# Side-chain changes in a minibinder against a bacterial UPF0175 family protein

A phenylalanine in the C-terminal loop is the landmark of the binding site on this bacterial UPF0175 family protein, offering an aromatic ring amid leucines and charged residues.

Target sequence: MQITMDIPEYFGLDKTKPEIVSTLKLYAALALFQAGKLSAGAATELAGVDRYTFMAECKKHDIPTINYTPEDLEAELADFRLAC

Starting 94-residue minibinder: SRQKDAIVDALDNLADEILAAADRTGSDDIQKLGQLAARLAALFYFKGISPAEFMRLLGKLMDRIAEGIEDPVIRRWYEKAQKIYEMAQDLHNN

Predicted structure:
């Protein structure tokens, strides 16, 4: 889908409109992935980059889910019940 | 590898289906389930856990999915998870 938004002029002083859009989409994707709201595949699609680039951005930004261990997952699965 | 990429893609797609269902229903439990599926895919893709460790954790995820297996939608998720497990088993054995 397409959206229109107003942004502060200082944000665009040294950037083209495509650069602004790419930056906003990337950081939104990183934030939503970190929050567990998107899978890596969905976040990559939102960011408009390939998985390789998205992985590099996650490492660059120290995203907590990359520090997530197999032991963390196992503990969460042990505590979780599907109450449908 | 192509097999690993296919496994990751399949689990990401399953996680996206579960998360979409959570959005439609407002269920916190379904949201957590989808998050855990996505986390497992990330462990395999980003951390490079072994196929054997992936299978072990996926089995535990499948145990949680099975708790709701009377629901046809959740049964379908379980069946997709079984296929992903078989893909990982094939990767492990080769």
């Amino acid at each position: 889908m397409q959206i229109t938004m107003d942004i502060p002029e200082y944000f665009g002083l040294d950037k083209t409109k495509p650069e602004i859009v790419s930056t906003l989409k990337l950081y939104a994707a990183l934030a939503l992935f970190q929050a567990g709201k998107l899978s890596a595949g969905a976040a990559t699609e939102l960011a408009g980059v390939d998985r390789y680039t998205f992985m590099a951005e996650c490492k660059k930004h120290d995203i907590p889910t990359i520090n997530y261990t197999p032991e963390d997952l196992e503990a969460e699965l042990a505590d979780f019940r599907l109450a449908c | 590898s192509r097999q690993k990429d296919a496994i990751v893609d399949a689990l990401d797609n399953l996680a996206d289906e579960i998360l979409a269902a959570a959005d439609r229903t407002g269920s916190d439990d379904i949201q957590k389930l989808g998050q855990l599926a996505a986390r497992l895919a990330a462990l395999f893709y980003f951390k490079g856990i072994s196929p054997a460790e992936f299978m072990r954790l996926l089995g535990k995820l499948m145990d949680r999915i099975a708790e709701g297996i009377e629901d046809p939608v959740i049964r379908r998720w379980y069946e997709k998870a079984q296929k992903i497990y078989e893909m990982a088993q094939d990767l492990h054995n080769n």

All structures and binding effects described here were computed, not measured. At the outset, binder helix 2 ran from target Phe80 past Tyr68 to Arg51, flanked by helices 1 and 3. Each mutant was made from and compared with the current lead, and its changes were carried forward only where stated.

## 1. Asp29Ala + Lys60Leu

Asp29Ala + Lys60Leu scored about level with the starting design. Binder position 29, in helix 2, lost a hydrogen bond to the backbone of target Ala83. In helix 3, position 60 traded a salt bridge with target Glu74 for packing against Leu77, perhaps in compensation.

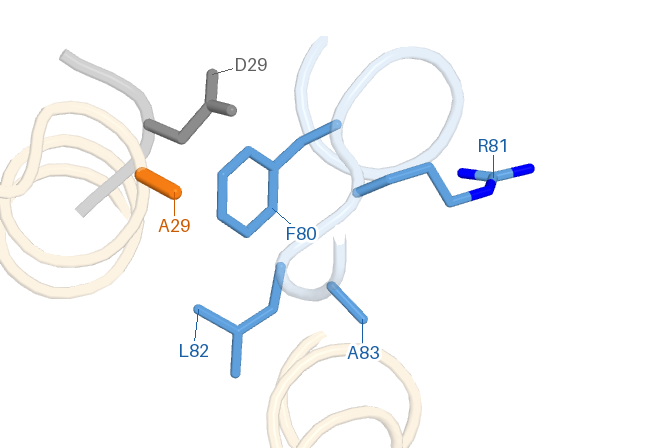
Asp29Ala, with the old side chain gray, the new one orange, and target Phe80, Arg81, Leu82 and Ala83 blue. The close-ups each come from a single predicted structure, whose polar contacts are dashed; the discussion ignores those that don't recur across predictions.

## 2. Lys83Ala

Lys83Ala left predicted affinity essentially unchanged. Neither side chain at this helix 4 position kept contact with the target, which probably explains the tolerance, although some contacts shifted elsewhere.

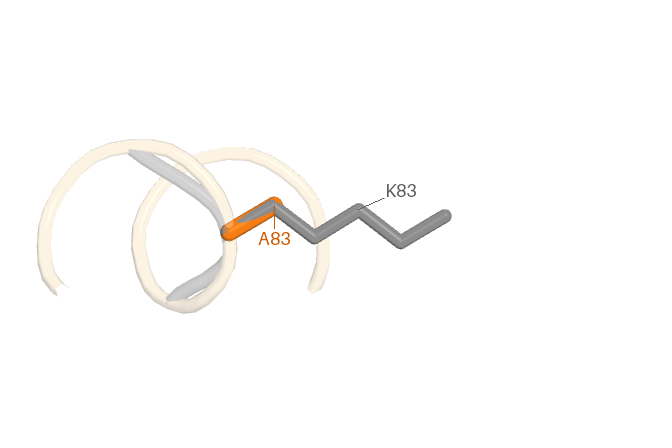
Lys83Ala, with the old binder overlaid on the new pose and no target residue nearby.

## 3. Tyr45Phe + Ile74Ala

Predicted affinity was higher for Tyr45Phe + Ile74Ala, which became the current lead. Without its hydroxyl, the helix 2 ring lay against target Tyr52 as well as Arg51, while position 74 in helix 4 lost contact with target Leu82. Better aromatic packing is a plausible cause, but the changes were not separated.

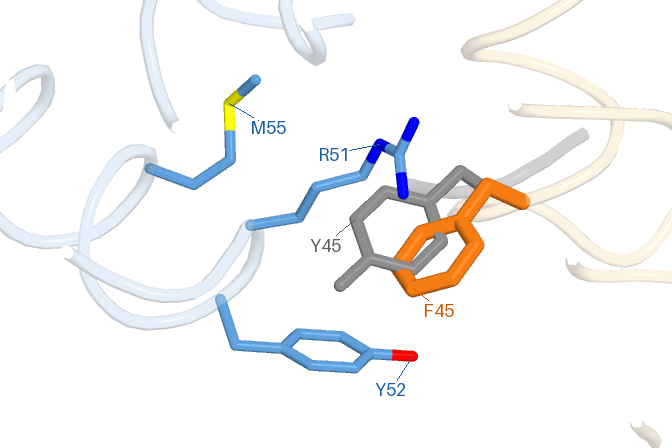
Tyr45Phe with target Arg51, Tyr52 and Met55.

## 4. Arg64Lys

Arg64Lys was predicted to stabilize the complex and was kept. The helix 3 lysine retained a hydrogen bond to the target backbone at Leu77 and added one at Phe80. It also avoided the arginine's close approach to target Arg81. Reduced repulsion may have helped, even though binder Glu67 lost its salt bridge to that residue.

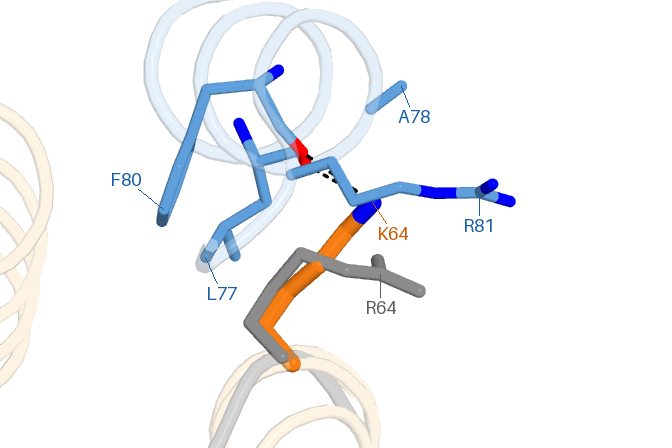
Arg64Lys with target Leu77, Ala78, Phe80 and Arg81.

## 5. Asp12Ser + Lys47Tyr

Asp12Ser + Lys47Tyr scored far below the current lead and could not be placed reliably on the target. In helix 1, Asp12 had bonded to the backbone of target Gly41 and paired with Arg51; binder Lys47 had rested on target Ile66. Either the lost salt bridge or the added ring could be responsible.

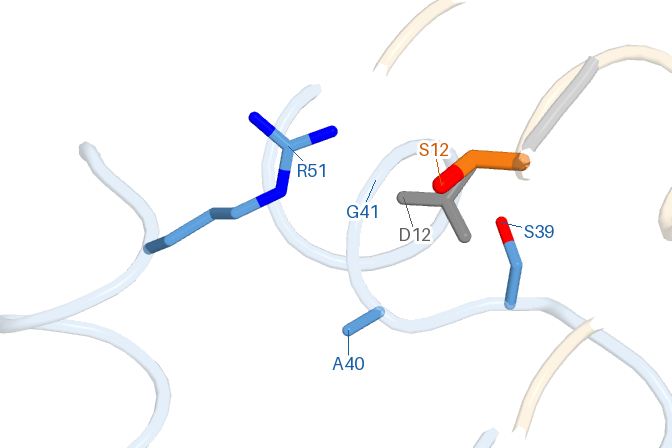
Asp12Ser overlaid on the earlier pose, with target Ser39, Gly41 and Arg51.

## 6. Ala42Tyr

The predicted effect of Ala42Tyr was negative. The helix 2 alanine had touched target Ile66, whereas tyrosine also reached Met55 and Thr65 and hydrogen-bonded to the target backbone. However, binder Arg39 lost its bonds to target Tyr68 and Glu76, suggesting that the ring disturbed its neighbours.

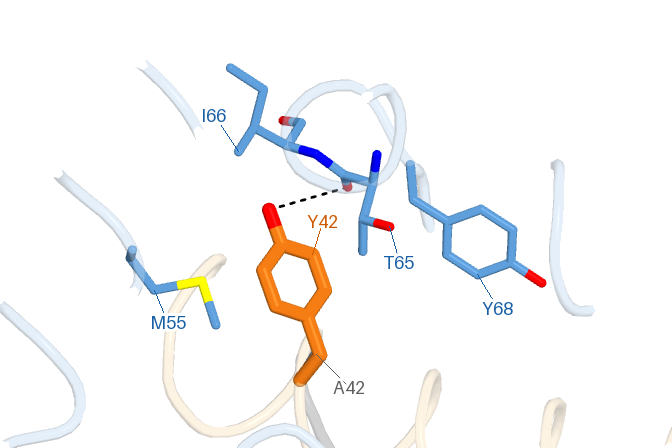
Ala42Tyr with target Met55, Thr65, Ile66 and Tyr68.

## 7. Ala38Gln + Phe45Lys

Predicted affinity was much lower with Ala38Gln + Phe45Lys, and the binding mode was uncertain. Glutamine may have crowded target Ser39, where alanine had fitted, while lysine replaced a ring beside target Arg51 with a potentially repulsive charge.

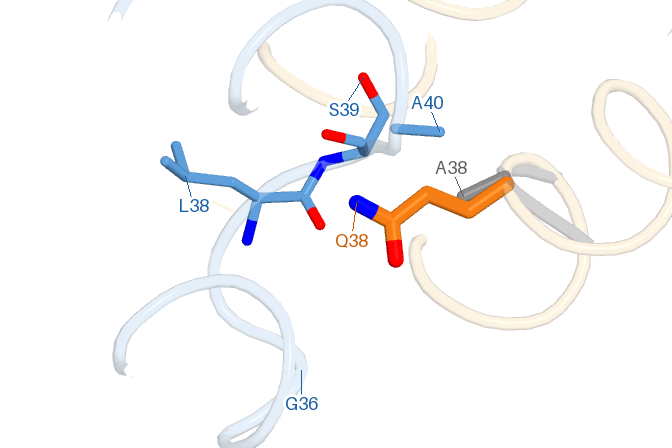
Ala38Gln overlaid on the earlier pose, with target Gly36, Leu38, Ser39 and Ala40.

## 8. Phe46Tyr

Phe46Tyr scored above the current lead and replaced it. The helix 2 ring still lay among target Arg51, Tyr52, Met55 and Ile66, and gained a hydrogen bond to the Arg51 backbone. The hydroxyl apparently added a polar anchor without sacrificing packing.

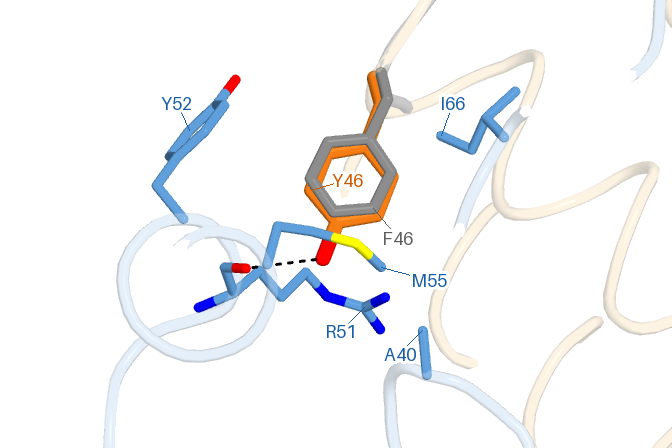
Phe46Tyr with target Arg51, Tyr52, Met55 and Ile66.

## 9. Asp29Glu + Phe45Met

Asp29Glu + Phe45Met was predicted to destabilize the complex severely, leaving no dependable model. Binder Asp29 had touched target Leu82, and Phe45 had met target Arg51 and Tyr52. Flexible methionine may substitute poorly for a flat ring, though the glutamate could also have contributed.

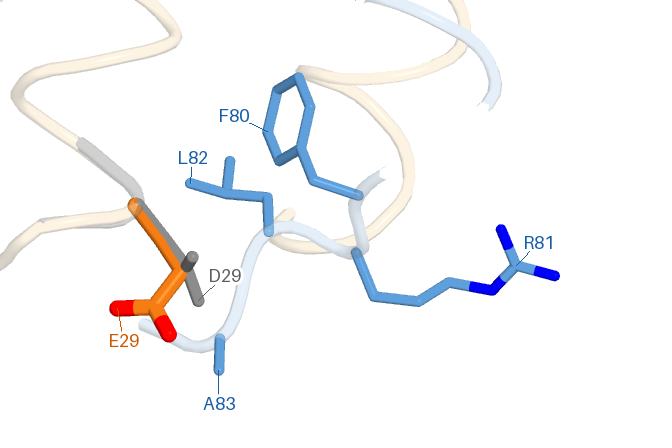
Asp29Glu overlaid on the earlier pose, with target Phe80 through Ala83.

## 10. Asp9Glu + Arg39Val

A large negative effect was predicted for Asp9Glu + Arg39Val. The longer acid in helix 1 only grazed target Arg51, its former salt-bridge partner. Valine in helix 2 still touched target Tyr68 but lost the backbone hydrogen bond there and the salt bridge to target Glu76. Losses at either position could explain the decline.

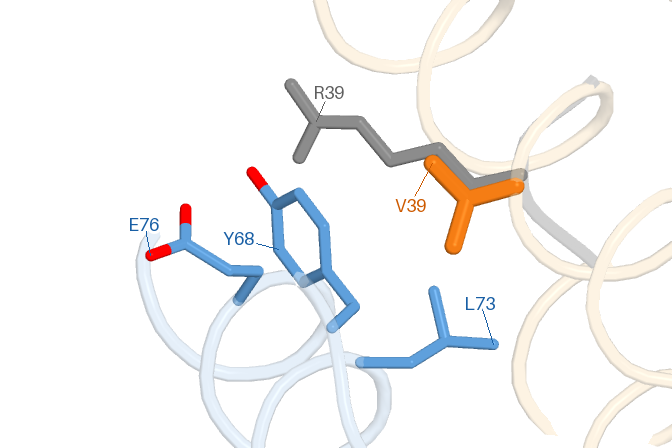
Arg39Val with target Tyr68, Leu73 and Glu76.

## 11. Arg56Met

The predicted effect of Arg56Met was roughly neutral. This helix 3 position exchanged a salt bridge with target Glu74 for packing against it, suggesting that the charge pair was dispensable.

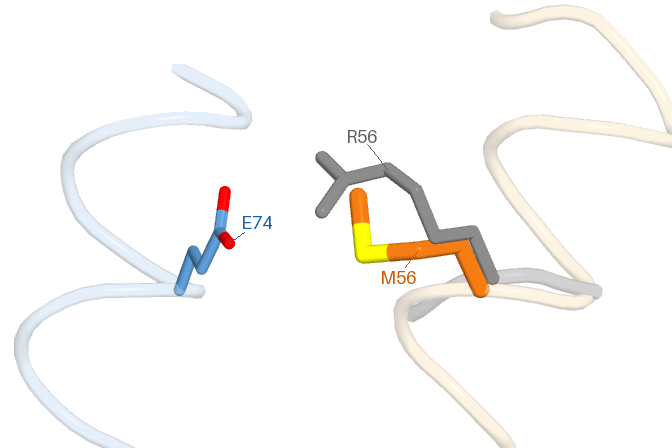
Arg56Met with target Glu74.

## 12. Leu19Asp

With Leu19Asp, predicted affinity was far lower, and no convincing arrangement of the complex emerged. The helix 1 leucine had rested against target Leu38, a nonpolar contact where a carboxylate would probably be costly to bury.

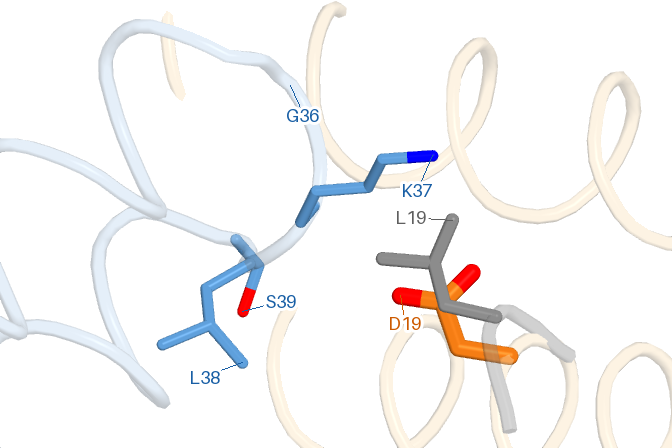
Leu19Asp with target Gly36 through Ser39.

## 13. Phe45Val

Phe45Val scored far below the current lead, with its placement unresolved. Short, branched valine probably could not cover the surface of target Arg51 and Tyr52 as the ring had, and it is also less suited to a helix.

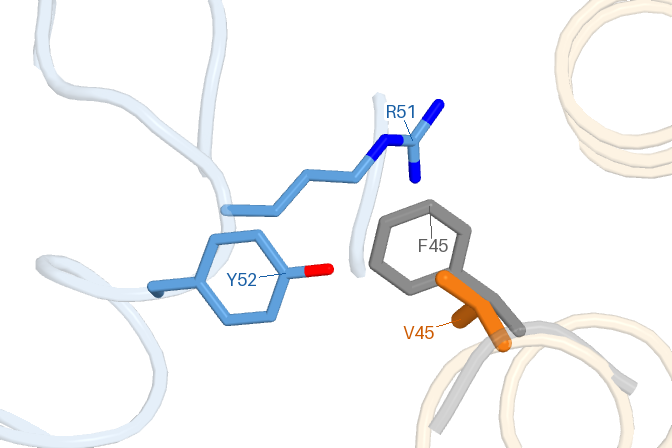
Phe45Val with target Arg51 and Tyr52.

## 14. Ala42Thr

Ala42Thr lowered predicted affinity. Threonine contacted target Met55 instead of Ile66, and binder Tyr46 lost its packing and hydrogen bond with target Arg51. Together with the tyrosine mutant, this implied little spare room at position 42.

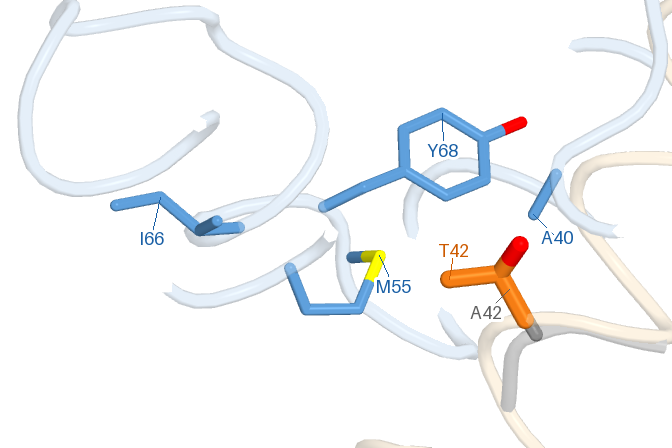
Ala42Thr with target Ala40, Met55, Ile66 and Tyr68.

## 15. Phe45Tyr + Lys83Glu

Phe45Tyr + Lys83Glu was predicted to destabilize the complex. The ring still met target Arg51 and Tyr52, and binder position 83 stayed off the interface, so these contacts offered no explanation. Elsewhere, binder Leu36 lost contact with target Phe80. A preference for phenylalanine would agree with mutant 3, but the charge reversal may also have mattered.

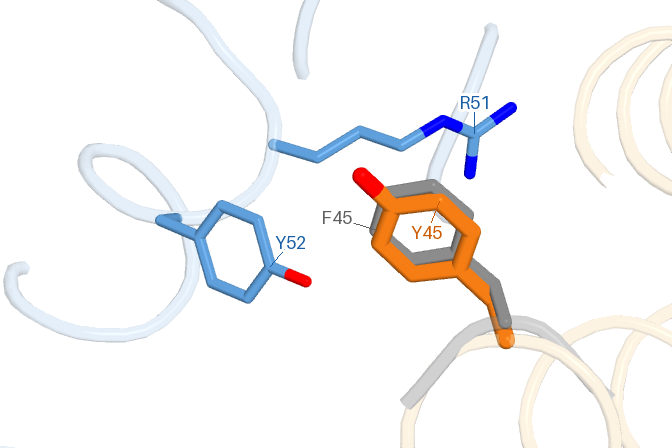
Phe45Tyr with target Arg51 and Tyr52.

## 16. Asp29Phe

Asp29Phe scored below the current lead. The ring reached target Phe80 and Arg81 in addition to Leu82, but binder Leu33 and Glu67 both lost their hold on Leu82. The new packing seemingly displaced more useful interactions.

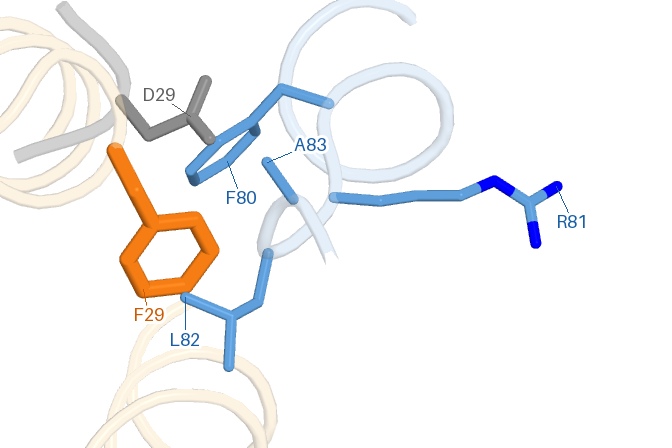
Asp29Phe with target Phe80 through Ala83.

## 17. Gln35His

For Gln35His, the predicted effect was strongly negative. The helix 2 glutamine had only brushed target Ala35 and Gly36, and histidine made no lasting contact, a difference too small to explain the drop. Indirect losses may have contributed, including the salt bridge from binder Asp23 to target Lys37 and the hydrogen bond from binder Tyr46 to target Arg51.

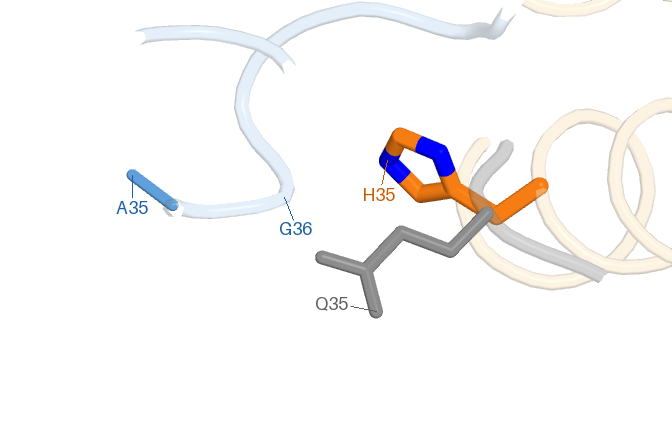
Gln35His with target Ala35 and Gly36.

## 18. Asp29Trp + Ile65Phe

Predicted affinity was lower for Asp29Trp + Ile65Phe. Tryptophan lay against target Phe80 and Ala83 rather than Leu82, and position 65 in helix 3 lost its faint contact with that leucine. Binder Leu33 and Glu67 again parted from target Leu82, echoing mutant 16, although either change might have contributed.

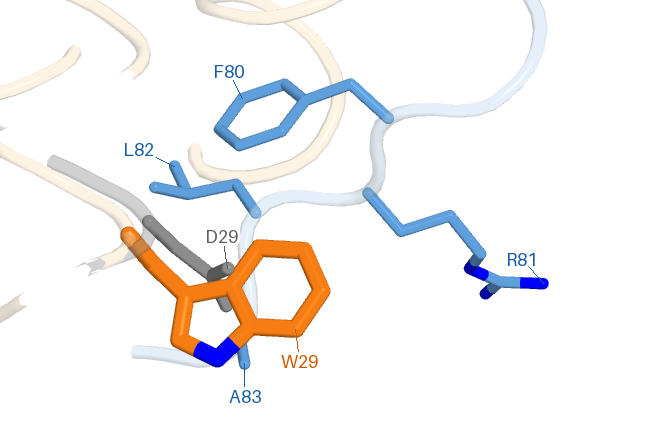
Asp29Trp with target Phe80 through Ala83.

## 19. Phe45Asp

Phe45Asp was predicted to destabilize the complex greatly and gave no trustworthy pose. An acid might have paired with target Arg51, but this position apparently depended on a ring lying against that arginine and Tyr52.

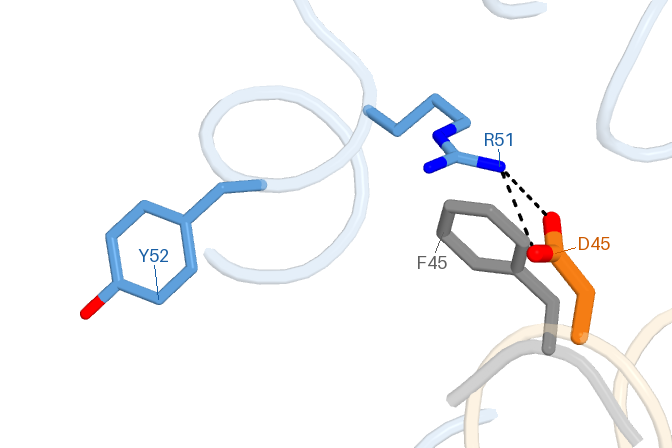
Phe45Asp with target Arg51 and Tyr52.

## The resulting design and the target's preferences

The best design, Tyr45Phe + Phe46Tyr + Arg64Lys + Ile74Ala, scored far above the start and had a confidently predicted interface.

Final sequence: SRQKDAIVDALDNLADEILAAADRTGSDDIQKLGQLAARLAALFFYKGISPAEFMRLLGKLMDKIAEGIEDPVARRWYEKAQKIYEMAQDLHNN

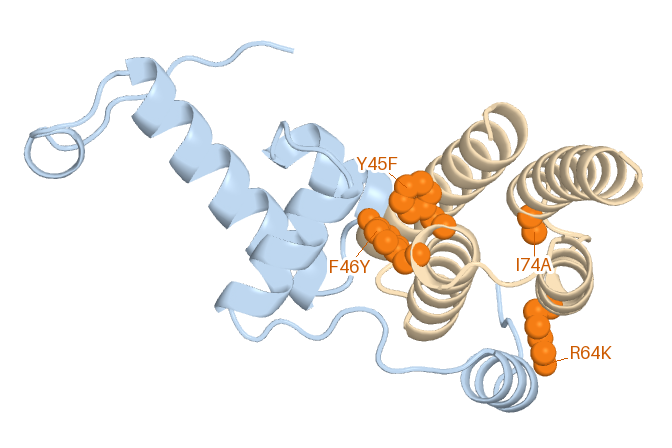
The final complex, with the target pale blue, the binder pale orange and side chains differing from the start as orange spheres.

The predictions favor an interface centred on binder helix 2: phenylalanine at 45 against target Arg51 and Tyr52, tyrosine at 46 to reach the target backbone, and a small alanine at 42. Binder leucines 33, 36, 40 and 43 cover the nonpolar surface around target Leu73 and Phe80, although they were never varied. On the flanks, the models prefer leucine at 19 against target Leu38 and lysine over arginine at 64. They also support keeping binder Gln35 and, on the weaker evidence of paired changes, the salt bridges from Asp9 and Asp12 to target Arg51 and from Arg39 to target Glu76.

The predictions disfavor non-aromatic residues at binder position 45, an acid at 19, larger side chains at 42 and bulky rings at 29. They favor added contacts that leave the neighbouring packing and hydrogen bonds in place.